# Swapping side chains on a minibinder against hemerythrin

The surface this binder covers is a helical stretch of hemerythrin from Colwelliaceae. Leucines and a histidine lie among glutamines and charged side chains, making a strip that is partly oily and partly polar. The binder has 63 residues and faces that strip with two helices.

Target sequence: MSLIEWDHAKLSVGIESIDREHQVIVEFINDIAKNINKNAPADYLEMLFDRLISYTQYHFASEEAYFKHLSMQDVLLHRLQHKHFIEQLYAYKMDVHHNVTTVLLDNLLDWFVSHIQSEDRKLIQAINK

Starting binder: NIPFLKELIFELKQVIRLAKRLIKEGKDVERNRQNLKDARSFLRFTKREYRRAKREEERRERQ

Predicted complex (target, then binder):
Amino acid sequence: MSLIEWDHAKLSVGIESIDREHQVIVEFINDIAKNINKNAPADYLEMLFDRLISYTQYHFASEEAYFKHLSMQDVLLHRLQHKHFIEQLYAYKMDVHHNVTTVLLDNLLDWFVSHIQSEDRKLIQAINK
Amino acid sequence: NIPFLKELIFELKQVIRLAKRLIKEGKDVERNRQNLKDARSFLRFTKREYRRAKREEERRERQ
């Protein structure tokens, strides 16, 4: 099982509230992976996905509000990435009984970390200029 | 989800067209070059997801 510990030096975007929200999402994903590995009941896994989806939607709304004054060209791709991530979470939730593996969740976590390090940092730097 | 992926591919192509147009017009050129690069990368990834989803759908239909 691939668990990623929060590394502030590598993952911080420079805004404390956003960094905390990212850490919570990472912790949710790691917890789901742990529970899949322990063969937790499907209804429990669905509940964990519901909590992750709800928190991620809150987090994405917080980020998008933070970036509301940037131009559409700067934020459009970011919003599409958020939409894609939410749809992946719903797809994993719908398949929790059959096809979701810790390998798929590890890929999701890798994507989320890459999103933080590239897109979120890019947009936050645009605000500070 | 095949319908979602098709719509996302369409939306990413529109992002690419916008970035290309703005670059040609000389508007925010460096920023739009980065947006173009990132959108193309995301489009390639999304097309791979779409092709995988289509192959899985075809496998289920043969059952």

All structures and binding changes here come from a model's predictions, not from measurements.

At the start, the binder's first helix lays Phe4, Leu8, Glu11, Leu12 and Val15 along the target between Leu76 and Glu87. The second helix sets Phe42 in the middle of the site, with Arg31 and Glu49 making polar contacts on either side. Each variant is built from and compared with the best design so far, called the reference.

## F42L

Consider F42L, which is predicted to worsen binding. The binder's Phe42 rests against the target's Leu80, Gln81 and His84, and with leucine there the model cannot place the binder reliably. Leucine is still hydrophobic, but probably cannot replace the broad face of the ring. The starting design remains the reference.

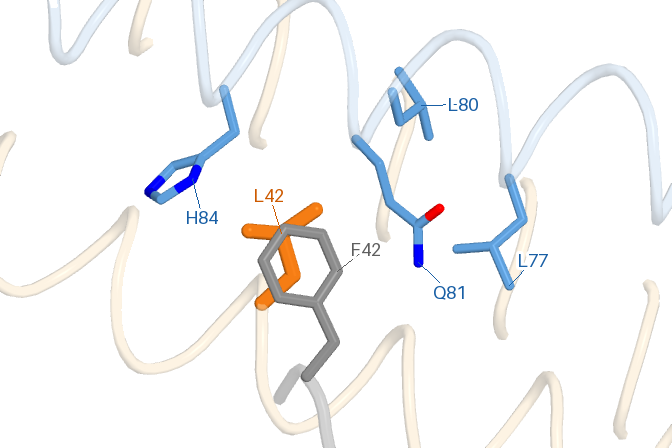
F42L beside target Leu77, Leu80, Gln81 and His84, with the old side chain gray, the new one orange and target residues blue. In every panel, a dashed line is a polar contact in that particular model; a bond that most other predictions lack is treated as absent in the text.

## T46Y

The T46Y variant's predicted binding underperforms the reference. Thr46, on the binder's second helix, has no consistent target partner, and tyrosine leaves the complex without a clear arrangement. A large ring may simply not fit here, and threonine stays.

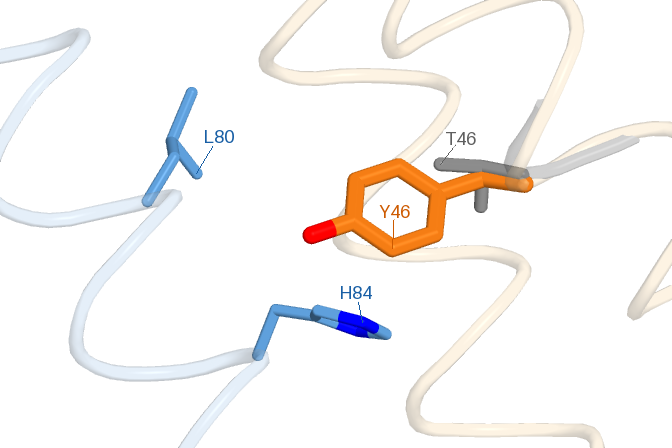
T46Y with target Leu80 and His84.

## L12A

With L12A, the binder is expected to hold the target less firmly. Its Leu12 touches the target's Leu80, while the alanine version has no dependable pose. Trimming the side chain may remove hydrophobic packing against the target or between the binder's own helices. The swap is dropped.

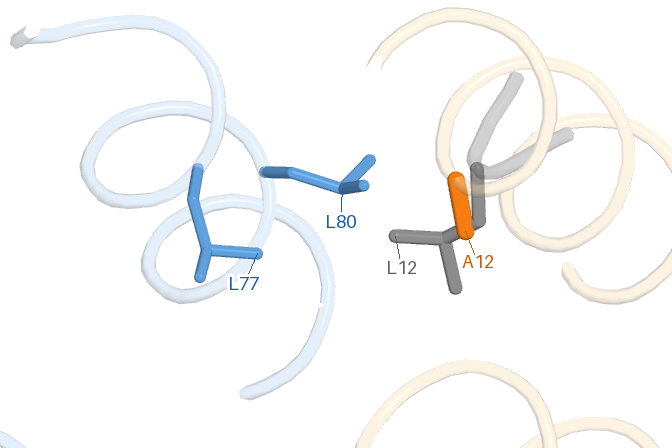
L12A with target Leu77 and Leu80.

## E49N

Once E49N is introduced, the modelled interaction stays about as strong. The binder's Glu49 hydrogen-bonds to target His84 and Gln88, whereas the shorter, neutral Asn49 bonds to Glu87. The binder shifts: its Phe4 gains target Ile86 and Tyr90, while its Leu8 leaves Leu80 and His84. Gains and losses seem to cancel, and the reference is unchanged.

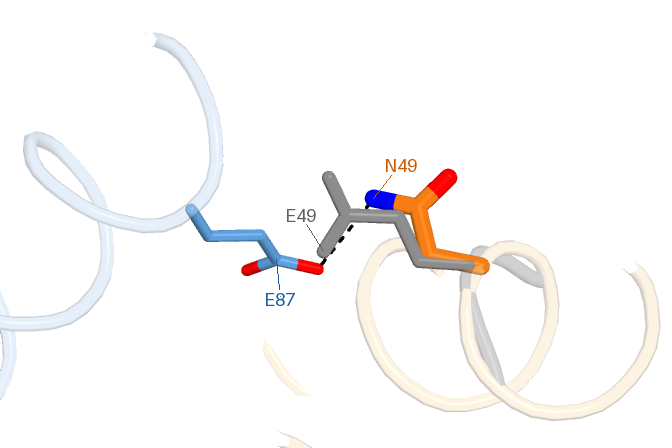
E49N with target Glu87, the old binder overlaid on the new pose.

## R31D

In this binder, R31D reduces predicted binding. Arg31 forms a salt bridge with the target's Asp74, and with aspartate no convincing complex emerges. Replacing an attractive pair with two negative charges is the likely cause, and arginine is kept.

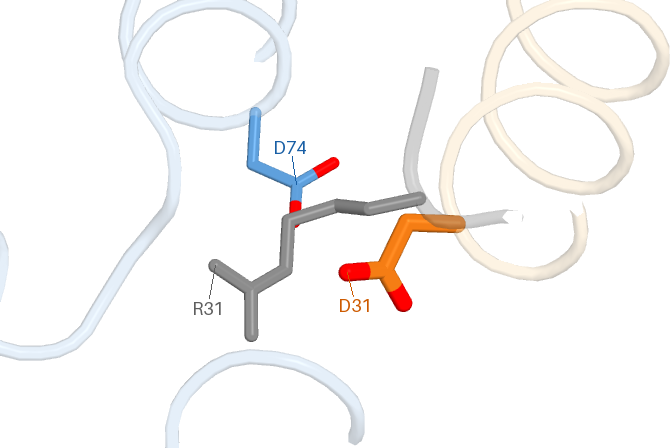
R31D with target Asp74.

## L8M and D38T

For the variant combining L8M and D38T, computed affinity is higher than the reference's. The binder's Leu8 lies against target Leu80 and His84, while the flexible Met8 reaches Lys83, His84 and Glu87. On the second helix, Asp38 sits near the target's similarly charged Glu119, whereas neutral Thr38 just grazes Leu77.

The pose shifts, bringing binder Asn1 onto target Tyr90 and binder Glu7 into a salt bridge with Lys83, while binder Leu22 leaves Gln73. Better packing, less repulsion or both could be responsible. Both swaps enter the new reference.

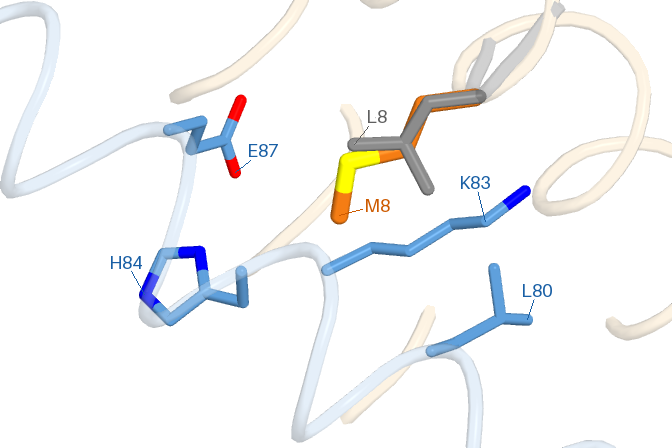
L8M with target Leu80, Lys83, His84 and Glu87, the old binder overlaid on the new pose.

## E11D and F42L

Consider E11D with F42L, a pairing that worsens modelled binding. The binder's Glu11 forms salt bridges with target Arg79 and Lys83, but Asp11 retains only the contact with Leu80. Leu42 touches target Gln81 and His84 as Phe42 does, yet the binder shifts and its Asn1 leaves Tyr90. This variant alone cannot separate the effects of the shorter acid and the missing ring. Neither swap is kept.

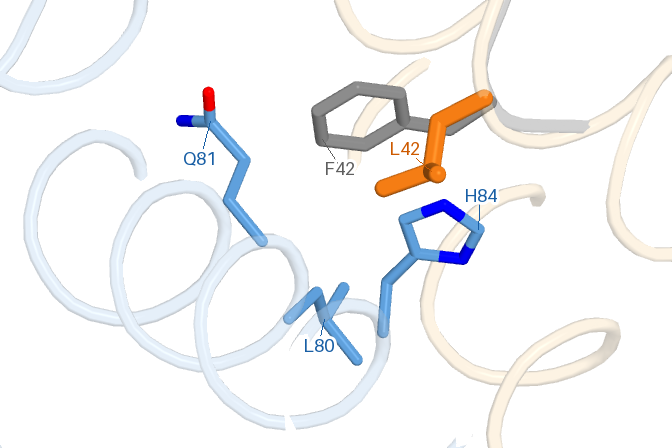
F42L with target Leu80, Gln81 and His84, the old binder overlaid on the new pose.

## E11D

The E11D variant's predicted binding parallels the reference. The binder's Asp11 gives up target Arg79 and Leu80 but keeps the salt bridge to Lys83, which appears to be enough. That points to F42L as the main liability in the previous pair. With no clear gain, Glu11 stays.

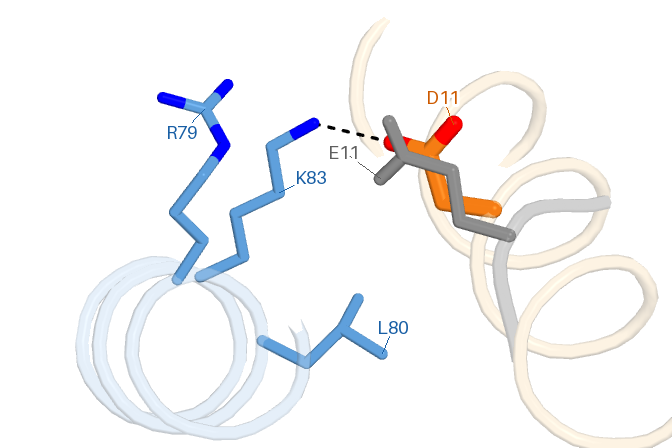
E11D with target Arg79, Leu80 and Lys83.

## E7Q and R31I

With E7Q and R31I, the binder is predicted to hold the target far less firmly. Its Glu7 pairs with target Lys83 and its Arg31 with Asp74. The swaps remove the binder's charge from each salt bridge, and its placement becomes uncertain. Lost attraction is a plausible cause, though each swap's share is unknown, and both are discarded.

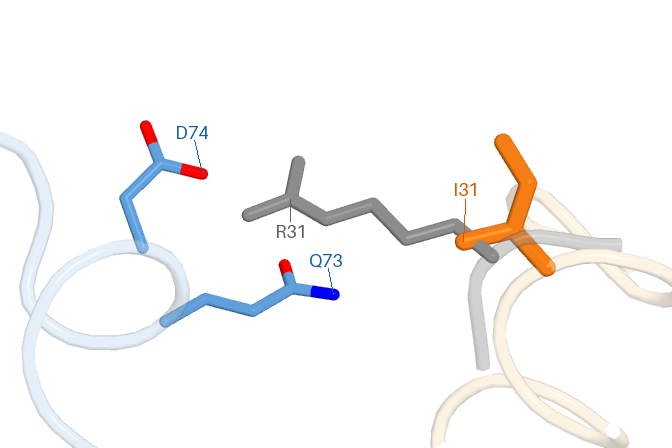
R31I with target Gln73 and Asp74, the variant overlaid on the earlier design's pose.

## E11N and V15L

Once E11N and V15L are introduced, the computed interaction weakens sharply, and no reliable pose remains. Asparagine lacks the charge that binder Glu11 offers target Arg79 and Lys83. Leucine adds bulk where binder Val15 already meets target Leu76 and Leu80. Either lost charge or crowding could be at work, and the reference stands.

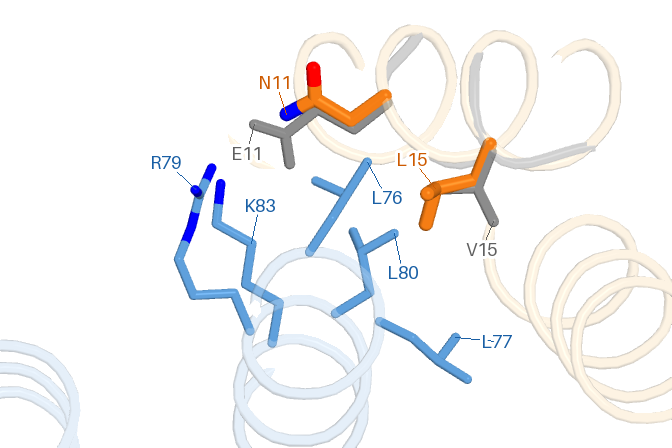
V15L and E11N with target Leu76, Leu77, Arg79, Leu80 and Lys83, the variant overlaid on the earlier design's pose.

## L5Y

In this binder, L5Y reduces expected binding. Leu5, on the first helix, only brushes the target's Glu87, while Tyr5 hydrogen-bonds to Gln88. The binder moves, making some new contacts but separating its Asn1, Phe4 and Met8 from target Tyr90, Ile86 and Glu87, respectively. The new bond apparently does not repay that cost, so leucine stays.

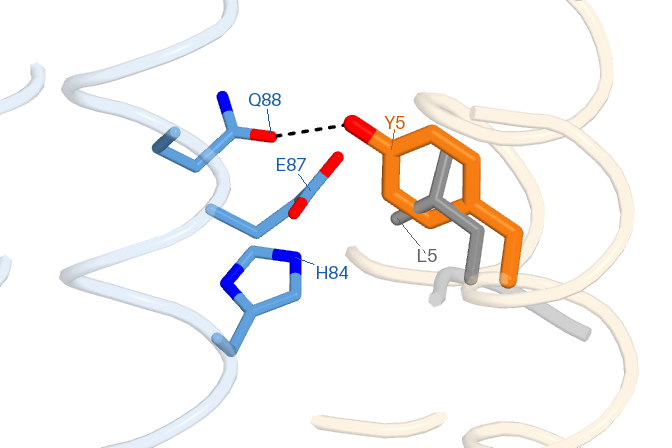
L5Y with target His84, Glu87 and Gln88, the old binder overlaid on the new pose.

## M8N

For variant M8N, predicted affinity is higher than the reference's. The binder's Met8 leans on target Lys83, His84 and Glu87. Asn8 keeps the Lys83 contact and forms a hydrogen bond to Glu87. These neighbors are all polar, so a small amide plausibly suits them better than methionine or the original leucine. This variant becomes the reference.

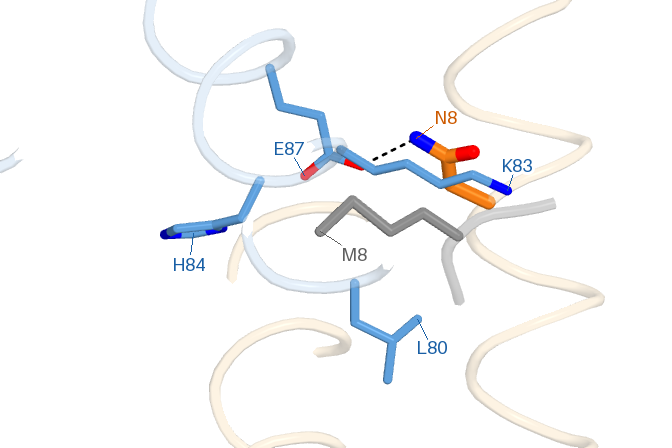
M8N with target Leu80, Lys83, His84 and Glu87.

## E49R

Consider E49R, which greatly worsens predicted binding. In the reference, binder Glu49 now touches target Ala91, and Arg49 does too. The loss is at the binder's Arg52, which gives up its hydrogen bond to the Ala91 backbone and its packing against Met94. A second positive charge one turn away may push Arg52 aside, which would fit the earlier tolerance of neutral asparagine. Glutamate is retained.

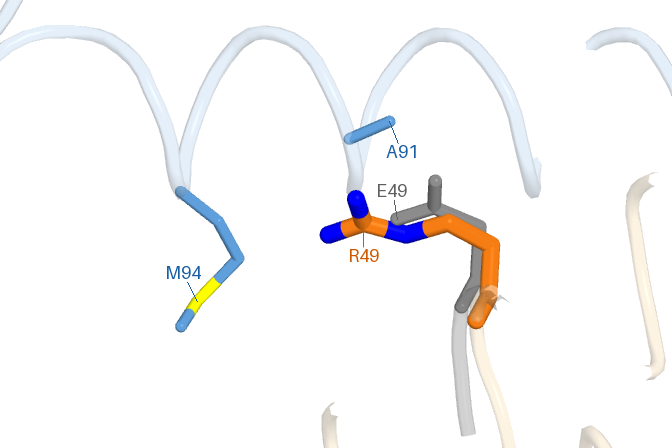
E49R with target Ala91 and Met94.

## T46N

The T46N variant's modelled binding falls far short of the reference. Binder Thr46 now sits against target Glu87 and hydrogen-bonds to it, but with asparagine the model finds no trustworthy fit. Asparagine and tyrosine can both form hydrogen bonds, so threonine's compact shape and hydroxyl position probably matter. The swap is dropped.

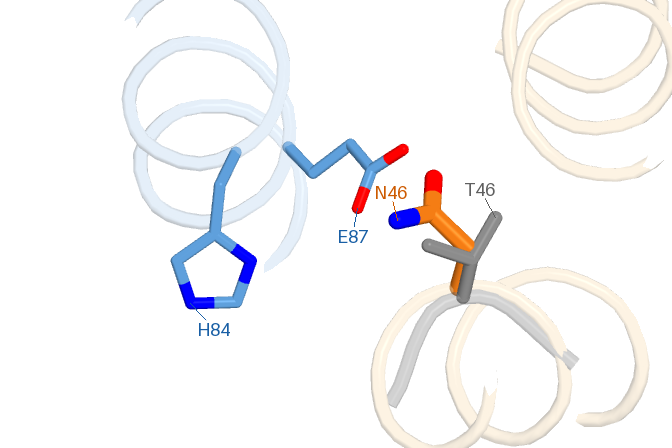
T46N with target His84 and Glu87, the variant overlaid on the earlier design's pose.

## N1D and F42T

With N1D and F42T, the binder is expected to hold the target less firmly. Asn1, in the loop at the binder's tip, touches target Tyr90, while Asp1 has no lasting partner. Thr42 trades the ring's contacts with target Leu80, Gln81 and His84 for a hydrogen bond to Glu87, and the binder adopts a different pose. A cost from losing the ring would agree with F42L, but N1D may contribute. Neither is kept.

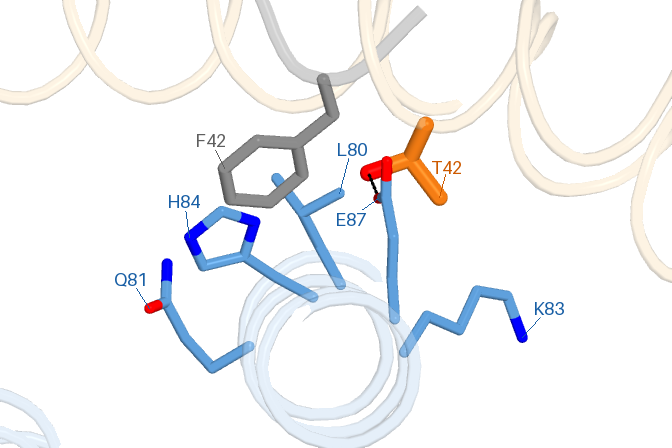
F42T with target Leu80, Gln81, Lys83, His84 and Glu87.

## L18A

Once L18A is introduced, the predicted interaction strengthens. Neither the reference's Leu18, on the first helix, nor the smaller Ala18 makes consistent contact with the target, so the contacts do not explain the gain. Ala18 is carried into the new reference.

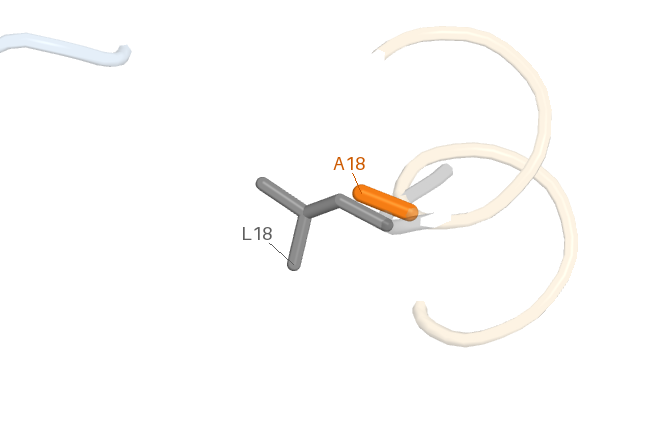
L18A, with no target residue near enough to be drawn.

## F42M

In this binder, F42M reduces computed binding. Met42 meets target Leu80, Gln81 and His84, just as Phe42 does. The first helix gains contacts with target Leu80 and Lys83, while binder Arg31 and Thr38 lose Gln73 and Leu77. A flexible chain may seat the second helix less well than a rigid ring, and phenylalanine stays.

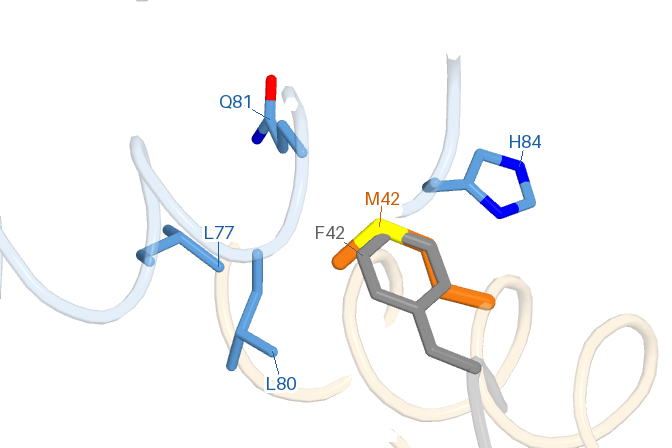
F42M with target Leu77, Leu80, Gln81 and His84.

## E11S and F45M

For the variant carrying E11S and F45M, predicted affinity is far lower than the reference's. Binder Glu11 pairs with target Lys83, and Phe45, on the second helix, covers target His84, Glu87 and Gln88. With serine and methionine, the binding mode is unresolved. A charge and an aromatic face disappear together, so neither can be singled out, and both swaps are dropped.

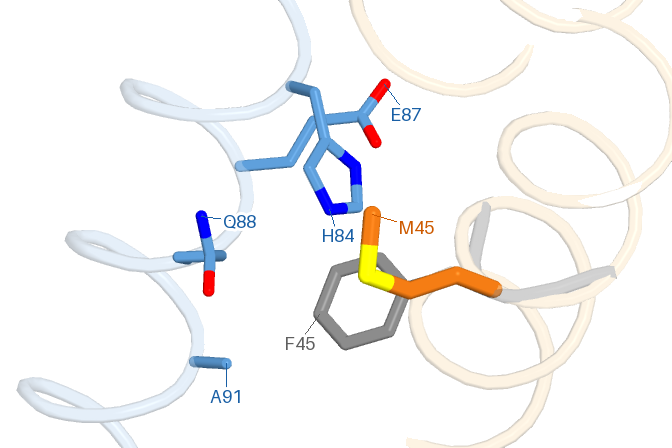
F45M with target His84, Glu87, Gln88 and Ala91, the variant overlaid on the earlier design's pose.

## F4L

Consider F4L, which is predicted to make binding much worse. Near the start of the first helix, Phe4 spans target Lys83, Ile86, Glu87 and Tyr90. The leucine version cannot be positioned with confidence, probably because the smaller side chain covers too little of this patch. Phe4 stays.

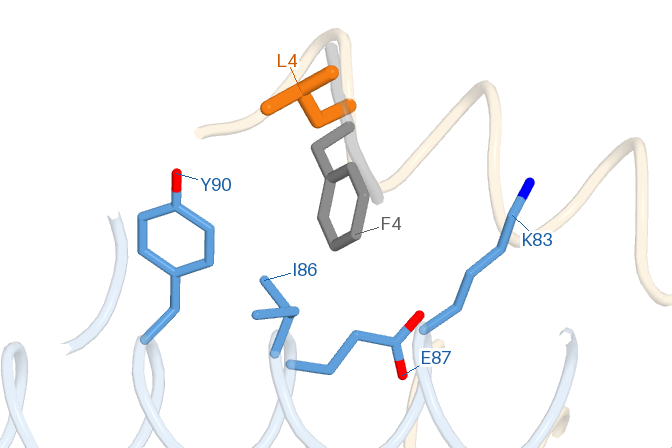
F4L with target Lys83, Ile86, Glu87 and Tyr90, the variant overlaid on the earlier design's pose.

## L8N, L18A and D38T together

The best design overall is the L18A variant, which also carries D38T and L8N, the latter reached by way of methionine. Its predicted binding is far better than the starting design's, and its interface is modelled with confidence.

Final binder: NIPFLKENIFELKQVIRAAKRLIKEGKDVERNRQNLKTARSFLRFTKREYRRAKREEERRERQ

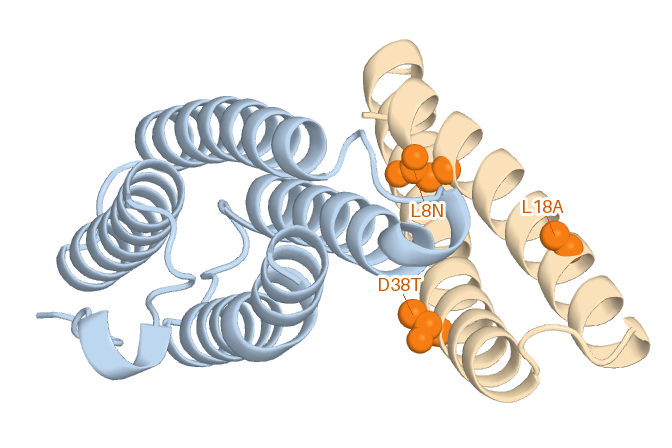
The whole final complex, with the target pale blue, the binder pale orange and the side chains changed by L8N, L18A and D38T as orange spheres.

## What this target wants from a binder

The predictions favor aromatic rings at binder positions 4 and 42, with Phe4 against target Ile86 and Tyr90, and Phe42 over Leu80, Gln81 and His84. Binder Phe45 and Val15 extend this packing, although neither is tested alone.

Around the rings, the model prefers well-matched polar groups. Binder Asn8 and Thr46 hydrogen-bond to target Glu87, Arg31 pairs with target Asp74, and either acid at position 11 can pair with target Lys83. At the far end, binder Arg52 engages target Ala91, Met94 and Asp95. Alanine is favored at binder position 18 for reasons that are unclear, and neutral Thr38 is supported only as part of a pair.

The predictions argue against replacing the binder's Phe4 or Phe42 with non-aromatic side chains, enlarging Thr46, or trimming Leu12 to alanine. They also disfavor tyrosine at position 5, an acid facing the target's Asp74, and an arginine at position 49 beside the binder's own Arg52.